# Designing a nanobody against Fas apoptotic inhibitory molecule 1

The target is vertebrate Fas apoptotic inhibitory molecule 1: MTDLVAVWDVALSDGVHKIEFEHGTTSGKRVVYVDGKEEIRKEWMFKLVGKETFYVGAAKTKATINIDAISGFAYEYTLEINGKSLKKYMEDRSKTTNTWVLHMDGENFRIVLEKDAMDVWCNGKKLETAGEFVDDGTETHFSIGNHDCYIKAVSSGKRKEGIIHTLIVDNREIPEIAS

The starting nanobody, numbered sequentially rather than by an antibody scheme, is: QVQLVESGGGLVQAGDSLRLSCAASGRTDSINVMAWFRQAPGKEREFVAAIIWSGSTTYYADSVRGRFTISKDNAKNTVNLRMNSLKSEDTAIYYCAAGTGFFGPEGKSPDFYDYWGQGTQVTVSS

The two are predicted to dock like this:
Amino acid sequence: MTDLVAVWDVALSDGVHKIEFEHGTTSGKRVVYVDGKEEIRKEWMFKLVGKETFYVGAAKTKATINIDAISGFAYEYTLEINGKSLKKYMEDRSKTTNTWVLHMDGENFRIVLEKDAMDVWCNGKKLETAGEFVDDGTETHFSIGNHDCYIKAVSSGKRKEGIIHTLIVDNREIPEIAS
Amino acid sequence: QVQLVESGGGLVQAGDSLRLSCAASGRTDSINVMAWFRQAPGKEREFVAAIIWSGSTTYYADSVRGRFTISKDNAKNTVNLRMNSLKSEDTAIYYCAAGTGFFGPEGKSPDFYDYWGQGTQVTVSS
Repeated sequence: MTDLVAVWDVALSDGVHKIEFEHGTTSGKRVVYVDGKEEIRKEWMFKLVGKETFYVGAAKTKATINIDAISGFAYEYTLEINGKSLKKYMEDRSKTTNTWVLHMDGENFRIVLEKDAMDVWCNGKKLETAGEFVDDGTETHFSIGNHDCYIKAVSSGKRKEGIIHTLIVDNREIPEIAS
Repeated sequence: QVQLVESGGGLVQAGDSLRLSCAASGRTDSINVMAWFRQAPGKEREFVAAIIWSGSTTYYADSVRGRFTISKDNAKNTVNLRMNSLKSEDTAIYYCAAGTGFFGPEGKSPDFYDYWGQGTQVTVSS
């Protein structure tokens, strides 16, 4: 707690994971928490800079914390995911996934579409889906509790760029998460 | 390269069932979707069913929904089409197809698919 130097939120298909990092600038102590669970504990390190590597989420996504000196007594802490900066990783992920958040039945739901698998995730669970063609595209149907849901996919029209995905819940369109 | 080989075609009576199989070989790691198409004499090749290779979502043409079932076995690199309640209008050459792009509105089009099998004849007599 007293040595907490960094906190990151990492959005994956199975959920948003909180990474907390402690660093003792005298002892070289390093502690990593993922979603509140201790993954790494080193009480003393000769080197005060370096890297710590661990895994996050159901897919065992590789994460690395970099500890770098800025000046003689100040440190910088950065997070890499699968070898990319957190920012670059999230940019690349946005090209192959869509994410929606909505509140219903007194509960928050995070819905993720993985475009290559056409897999739909809801709050960490992969849902059963049924696909069908409609006049202007496809619909991928699933249920959340008693709610009828589908993701509609349509061509982007004149653009060469691909498919527009829209989430519909109980006949209402749900806006995708903005940055 | 990906090679697709269909099997299981034949002559059956209306109302019968038949199971088609397609074996994929070669560089199959790029495949995103496997599909069945069919072509009756004098007609264009038409979409029958598709299954997402890395997922489990299936898609069907309206003319076969409820009668045909597409399934896969990723360990054997095969896709199957179980055809129940066959009608004379189901008579066609059935083709296995594989695509490498993201599945969506163009998935009904033969142009979406990069690899094709040789086809297997299905004939439904009255």

Every structure and change in binding described here is a prediction, not a measurement.

## The binder's CDR loops

Q: In round 1, what does p.Thr57Asp + p.Phe102Leu + p.Pro105Gly do to the starting nanobody?

A: It is predicted to weaken binding. Thr57 in CDR2 had hydrogen-bonded to target Thr129 and the Met118 backbone. In CDR3, Phe102 lay against target Lys115 and Asp116, and Pro105 against Ala153, Val154 and Ile163. The variant has no reliable pose, so the cause is unclear, and the start remains the working design.

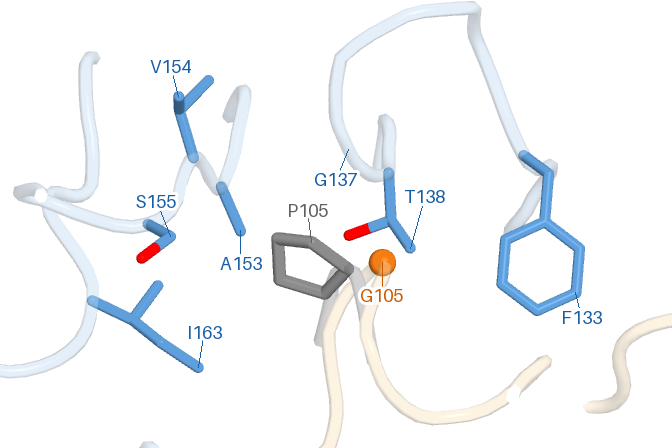
The p.Pro105Gly replacement near target Ala153, Val154 and Ile163, with the old side chain gray, the new one orange and target residues blue. The close-ups each come from a single predicted structure, whose polar contacts are dashed; some don't hold up in repeat predictions, and the text doesn't count them.

Q: Round 2 makes p.Gly55Asp + p.Tyr59His in CDR2. What follows?

A: Predicted affinity is much lower, and the pair is dropped. Tyr59 had covered target Gly131 to Phe133 and hydrogen-bonded to Thr140, while Gly55 grazed Asp119. Histidine offers less surface, and aspartate might repel target Asp119, but no dependable pose supports either explanation.

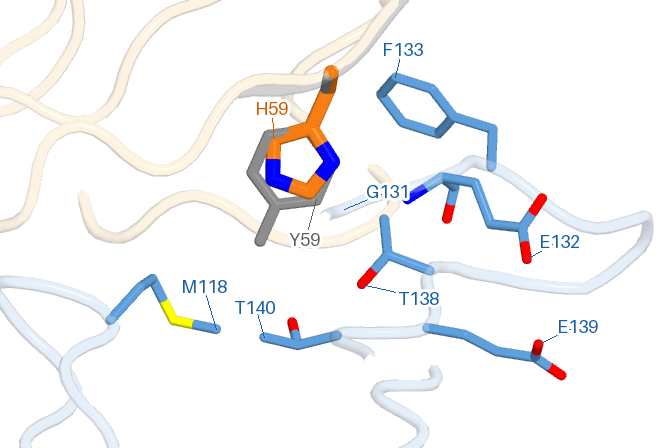
The p.Tyr59His variant overlaid on the earlier pose, beside target Gly131, Phe133 and Thr140.

Q: What about p.Asn32Arg, in CDR1, for round 3?

A: It is predicted to be tolerated, without benefit. Asn32 only brushed target Asp116, whereas arginine forms a salt bridge with it. Exposed charge pairs often gain little over contact with water, which may apply here. Asn32 stays.

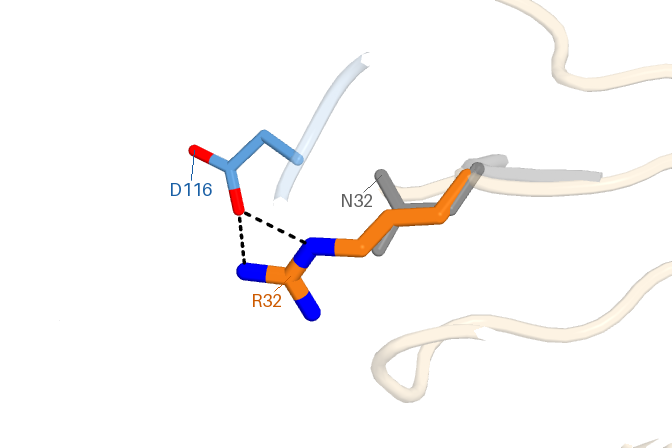
The p.Asn32Arg replacement beside target Asp116.

Q: How does p.Phe102Ile fare in round 4?

A: Predicted affinity is about the same. Isoleucine keeps contact with target Lys115 and trades Thr96 and Asp116 for Ile163. A nonpolar side chain apparently serves here without an aromatic ring, but the working design keeps Phe102.

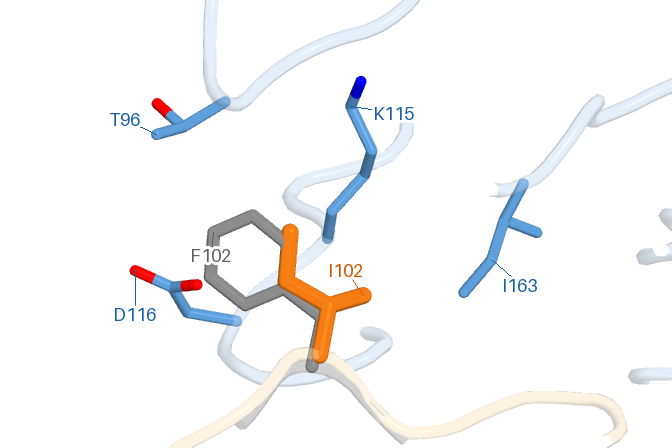
The p.Phe102Ile replacement among target Thr96, Lys115, Asp116 and Ile163.

Q: Round 5 combines p.Ile52Trp + p.Thr58Phe + p.Pro105Val. With what result?

A: The set is predicted to be very damaging and is discarded. In CDR2, Ile52 had rested on target Ala117 and Met118, and Thr58 made a backbone hydrogen bond with Gly131. Large rings might crowd this close approach, though no credible pose shows that, and Val105 may also contribute.

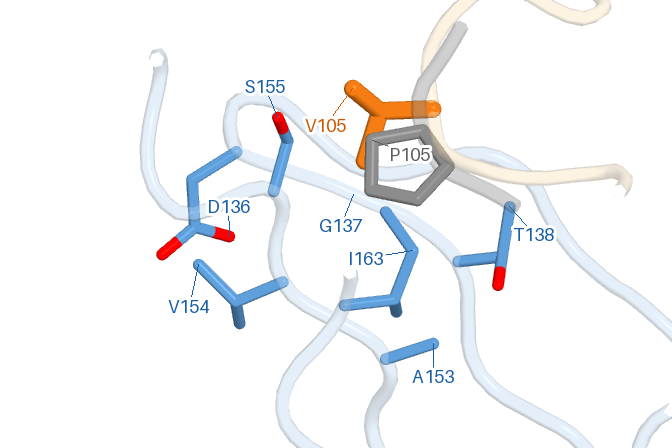
The p.Pro105Val replacement near target Gly137, Val154 and Ile163.

Q: What happens with p.Thr57Val + p.Pro105Lys in round 6?

A: The pair is predicted to strengthen binding and enters the working design. Val57 exchanges threonine's hydrogen bonds for nonpolar contact with target Met118 and Thr140. Lys105 leaves proline's hydrophobic patch and lies along target Asp136 and Gly137, where a positive charge may be welcome. Binder Ser56 gains hydrogen bonds to target Asp119, and Phe102 a backbone bond to Lys158, while Tyr59 loses its bond to Thr140. Neither replacement can be credited alone.

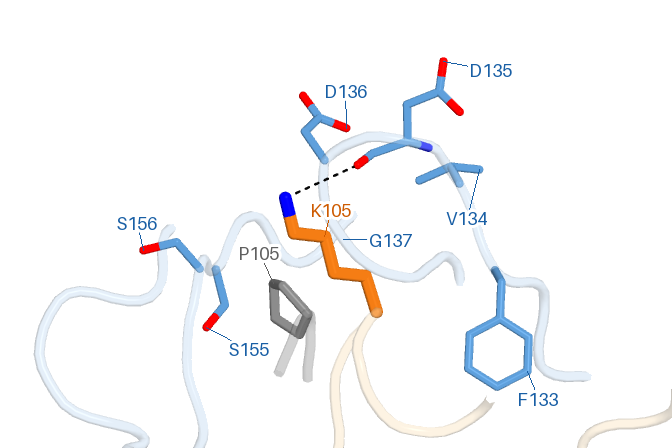
The p.Pro105Lys replacement beside target Asp135, Asp136 and Gly137.

## CDR2 and the target surface around Met118

Q: Round 7 tries p.Ser56Ala + p.Val57Gly + p.Tyr59Arg. How does it compare?

A: Predicted affinity falls sharply, so the set is left behind. It removes the serine hydroxyl that bonded to target Asp119, the valine against Met118 and the ring over Phe133. With the new pose uncertain, these losses cannot be weighed separately.

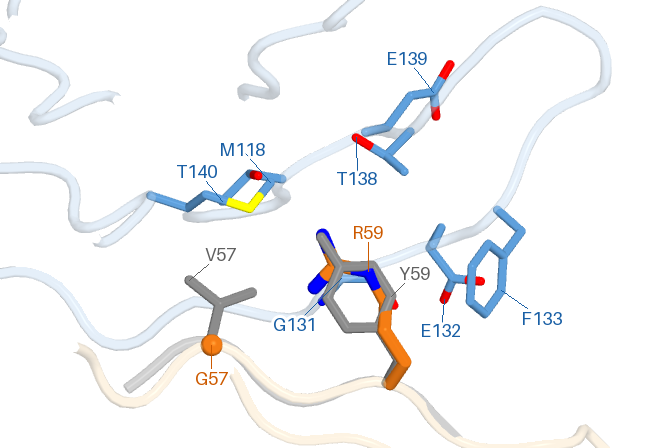
The p.Tyr59Arg and p.Val57Gly replacements overlaid on the earlier pose, near target Met118, Phe133 and Thr140.

Q: And p.Gly55Ser + p.Val57Met + p.Phe102Trp, in round 8?

A: This is predicted to weaken binding greatly and is not kept. Each replacement adds bulk: beside target Asp119, against Met118, and where Phe102 met Lys158 to Lys160 and Ile163. Crowding is plausible, but the variant cannot be placed with confidence.

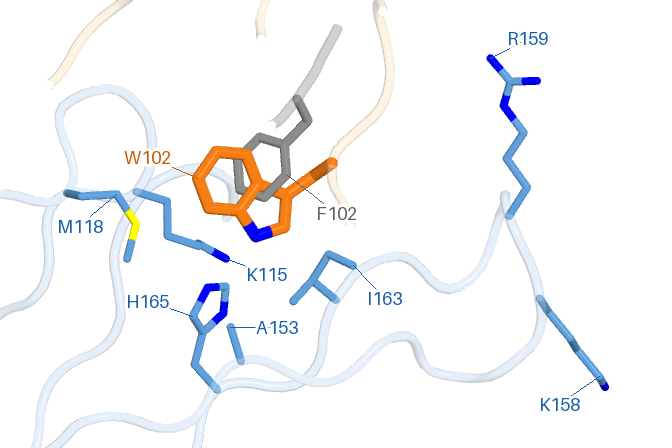
The p.Phe102Trp replacement near target Lys158, Arg159 and Ile163.

Q: What comes of p.Ile52Val + p.Val57Thr + p.Gly101Glu in round 9?

A: Predicted affinity hardly moves, and the working design stands. Val52 still reaches target Ala117 and Met118, and Thr57 recovers its original hydrogen bonds. Glu101 in CDR3 finds no steady partner, and Phe102 loses touch with target Lys158 and Arg159. Either valine or threonine seems workable at 57, although opposing effects could be cancelling.

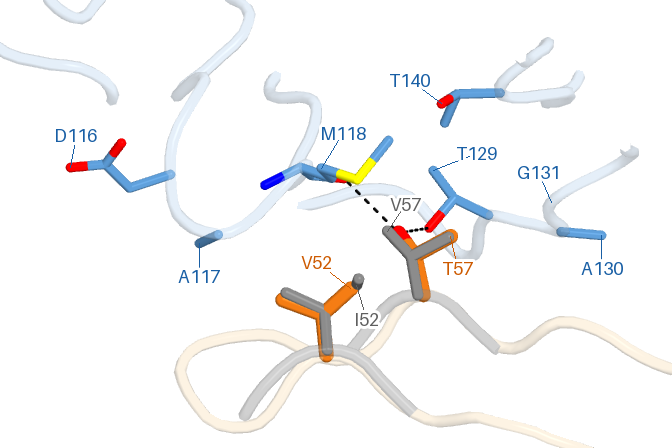
The p.Val57Thr and p.Ile52Val replacements near target Ala117, Met118 and Thr129.

Q: Round 10 makes p.Val57Gly alone. What is the effect?

A: It is predicted to be damaging. Glycine gives up valine's contacts with target Met118 and Thr140 and merely skims Ala117. The position appears to need a side chain to fill that space, so Val57 remains.

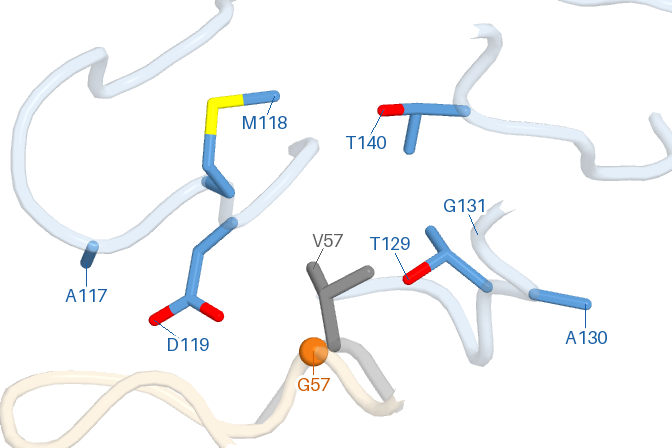
The p.Val57Gly replacement near target Ala117, Met118 and Thr140.

## The target's Phe133 strand and flanking loops

Q: What does p.Gly104Ser, in CDR3, do in round 11?

A: It is predicted to be advantageous and is carried forward. Glycine made only glancing contact with target Phe133 and Thr138. Serine sits against Ser155 and Ser156 and hydrogen-bonds to the Gly157 backbone, while binder Glu106 gains contact with target Ser156. A small polar side chain probably helps fasten CDR3 to this loop.

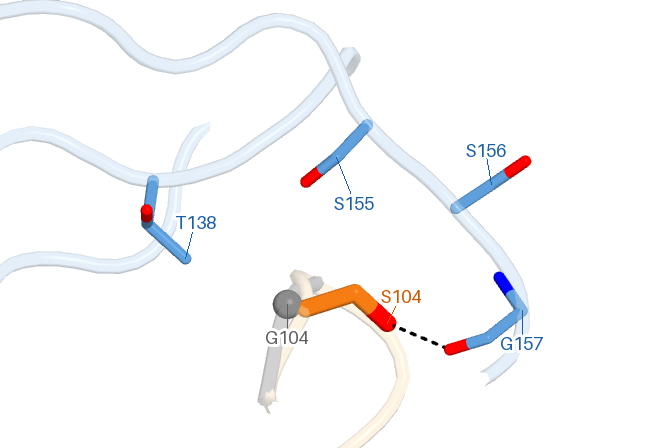
The p.Gly104Ser replacement beside target Ser155, Ser156 and Gly157.

Q: How does the design respond to p.Tyr59Trp in round 12?

A: Predicted affinity is far lower, so Tyr59 stays. Tryptophan still covers target Gly131 to Phe133 but exchanges Thr138 for Met118. Meanwhile, binder Phe102 loses target Asp116 and Arg159, and Ser104 loses Ser155. The larger ring may unsettle CDR3, though these shifts do not fully explain the size of the drop.

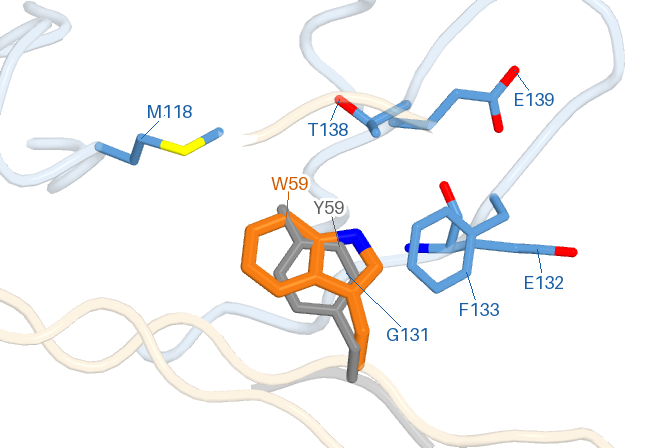
The p.Tyr59Trp replacement among target Met118, Phe133 and Thr138.

Q: Round 13 brings p.Asn32Phe. What is predicted?

A: Binding is predicted to weaken, and Asn32 is retained. The asparagine had no steady partner by now, and the ring reaches target Asp116 and Met118. However, binder Phe102 loses target Lys115 and Asp116, and Val57 loses Thr140. The new ring may compete for space that the binder already uses.

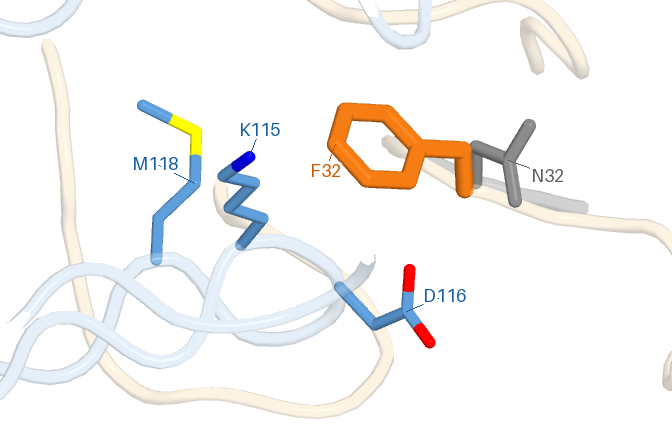
The p.Asn32Phe replacement near target Lys115, Asp116 and Met118.

Q: What follows from p.Glu106Arg, in CDR3, in round 14?

A: It is predicted to be severely damaging and is set aside. Glu106 had touched target Ser156 and hydrogen-bonded to the Gly157 backbone. The variant yields no trustworthy pose, but arginine could forfeit that bond and be repelled by nearby target Lys158, Arg159 and Lys160.

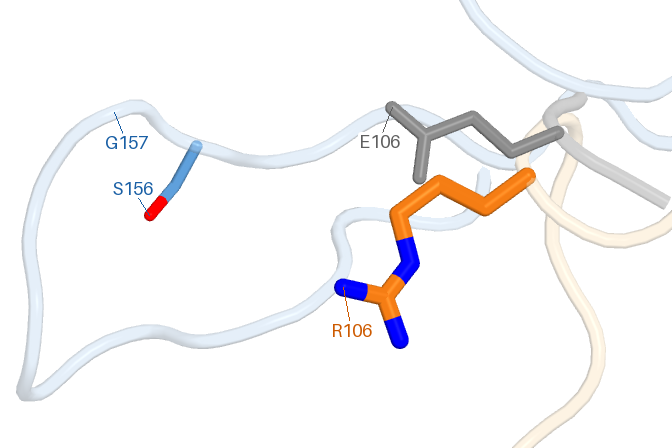
The p.Glu106Arg replacement beside target Ser156 and Gly157.

Q: Round 15 pairs p.Phe103Pro + p.Lys108Leu in CDR3. What results?

A: Predicted affinity drops steeply, and the pair is not adopted. Both positions still touch target Phe133, and Pro103 adds Thr138, but the binder shifts. Its Ile52 leaves target Ala117 and Met118, and Ser56 loses its backbone bond to Asp119. Loosening CDR2 probably costs more than the new contacts return.

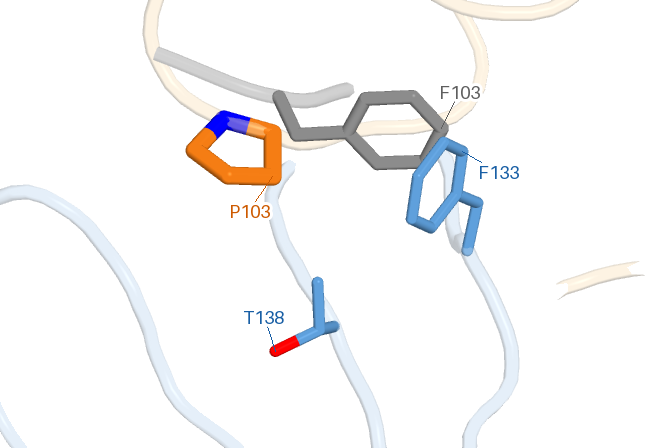
The p.Phe103Pro replacement near target Phe133 and Thr138, with the old binder overlaid on the new pose.

Q: What about p.Val33Leu + p.Gly99Ser + p.Phe103Pro in round 16?

A: Predicted affinity is higher, and all three join the working design. Leu33 in CDR1 and Ser99 in CDR3, at positions that lacked steady contacts, brush target Phe133 and Lys158 respectively. Pro103 meets Phe133 more lightly than phenylalanine did. Elsewhere, binder Phe102 gains target Met118, and Lys105 gains Asp135 and a backbone bond to Ser155, although Arg65 loses a salt bridge to Glu132. The trio may act by reshaping CDR3. Proline's effect evidently depends on its company, or Leu108 caused the earlier loss.

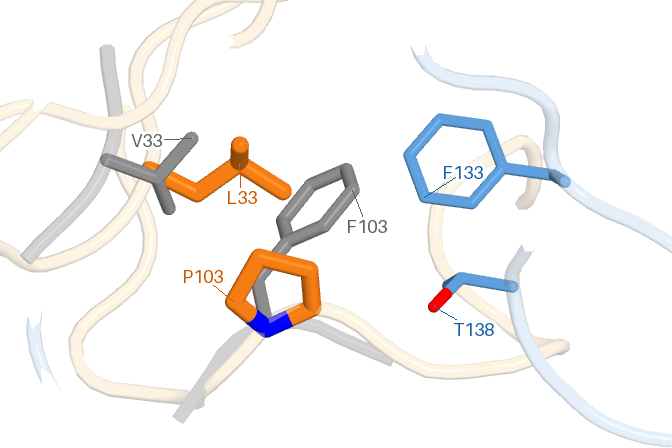
The p.Phe103Pro and p.Val33Leu replacements near target Phe133 and Thr138.

Q: In round 17, what does p.Phe102Asn do?

A: It is predicted to weaken binding, so Phe102 stays. The phenylalanine spanned target Asp116, Met118, Lys160 and Ile163 and made a backbone bond with Lys158. Asparagine keeps only Lys160, and the return of binder Arg65's salt bridge does not compensate. Since isoleucine was tolerated earlier, nonpolar bulk seems to be what matters.

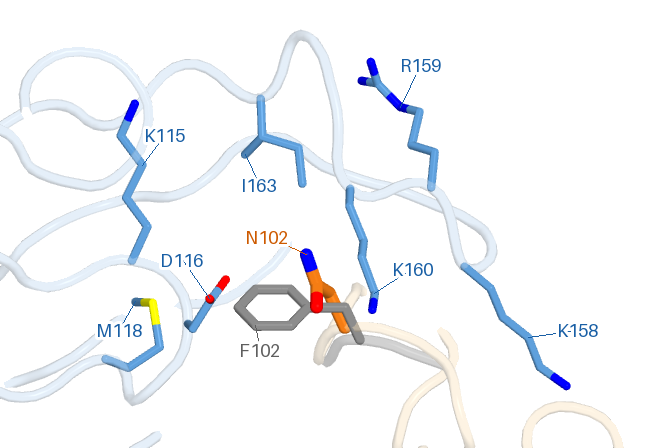
The p.Phe102Asn replacement among target Met118, Lys158, Lys160 and Ile163.

## The whole interface

The best design comes from round 16 and carries p.Val33Leu + p.Thr57Val + p.Gly99Ser + p.Phe103Pro + p.Gly104Ser + p.Pro105Lys. Its modelled interface is confident, and its predicted affinity is far higher than the start's.

Its sequence is: QVQLVESGGGLVQAGDSLRLSCAASGRTDSINLMAWFRQAPGKEREFVAAIIWSGSVTYYADSVRGRFTISKDNAKNTVNLRMNSLKSEDTAIYYCAASTGFPSKEGKSPDFYDYWGQGTQVTVSS

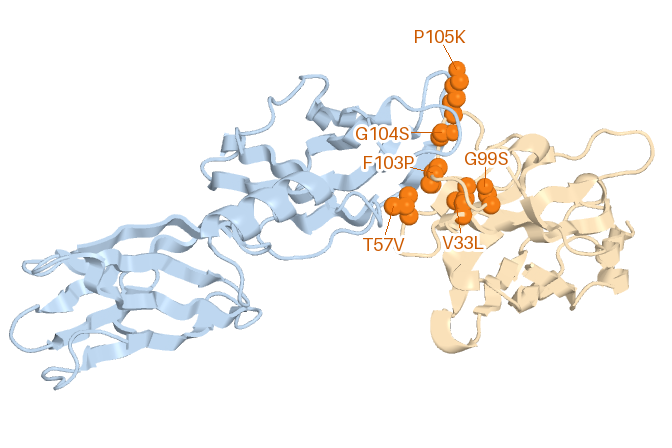
The final complex, with the target pale blue, the binder pale orange and side chains that differ from the start as orange spheres.

In CDR2, the predictions favor modest branched side chains at 52 and 57 against target Met118, Ser56 bonding to Asp119, and the backbone of 58 pairing with Gly131. Tyr59 covers target Phe133, which binder Phe47 and Lys108 also contact.

In CDR3, they favor a sizeable nonpolar residue at 102 near target Met118 and Ile163, with small polar Ser104 and acidic Glu106 bonding to the Gly157 backbone. Lys105 lies by target Asp135 and Asp136, while binder Phe112 and Asp114 hold target Lys158. Lys105, Leu33, Ser99 and Pro103 are supported only in combinations.

The predictions argue against glycine at 57, tryptophan at 59, phenylalanine at 32, asparagine at 102 and arginine at 106. They favor additions that preserve the existing CDR2 and CDR3 contacts, since a new contact alone does not ensure higher predicted affinity.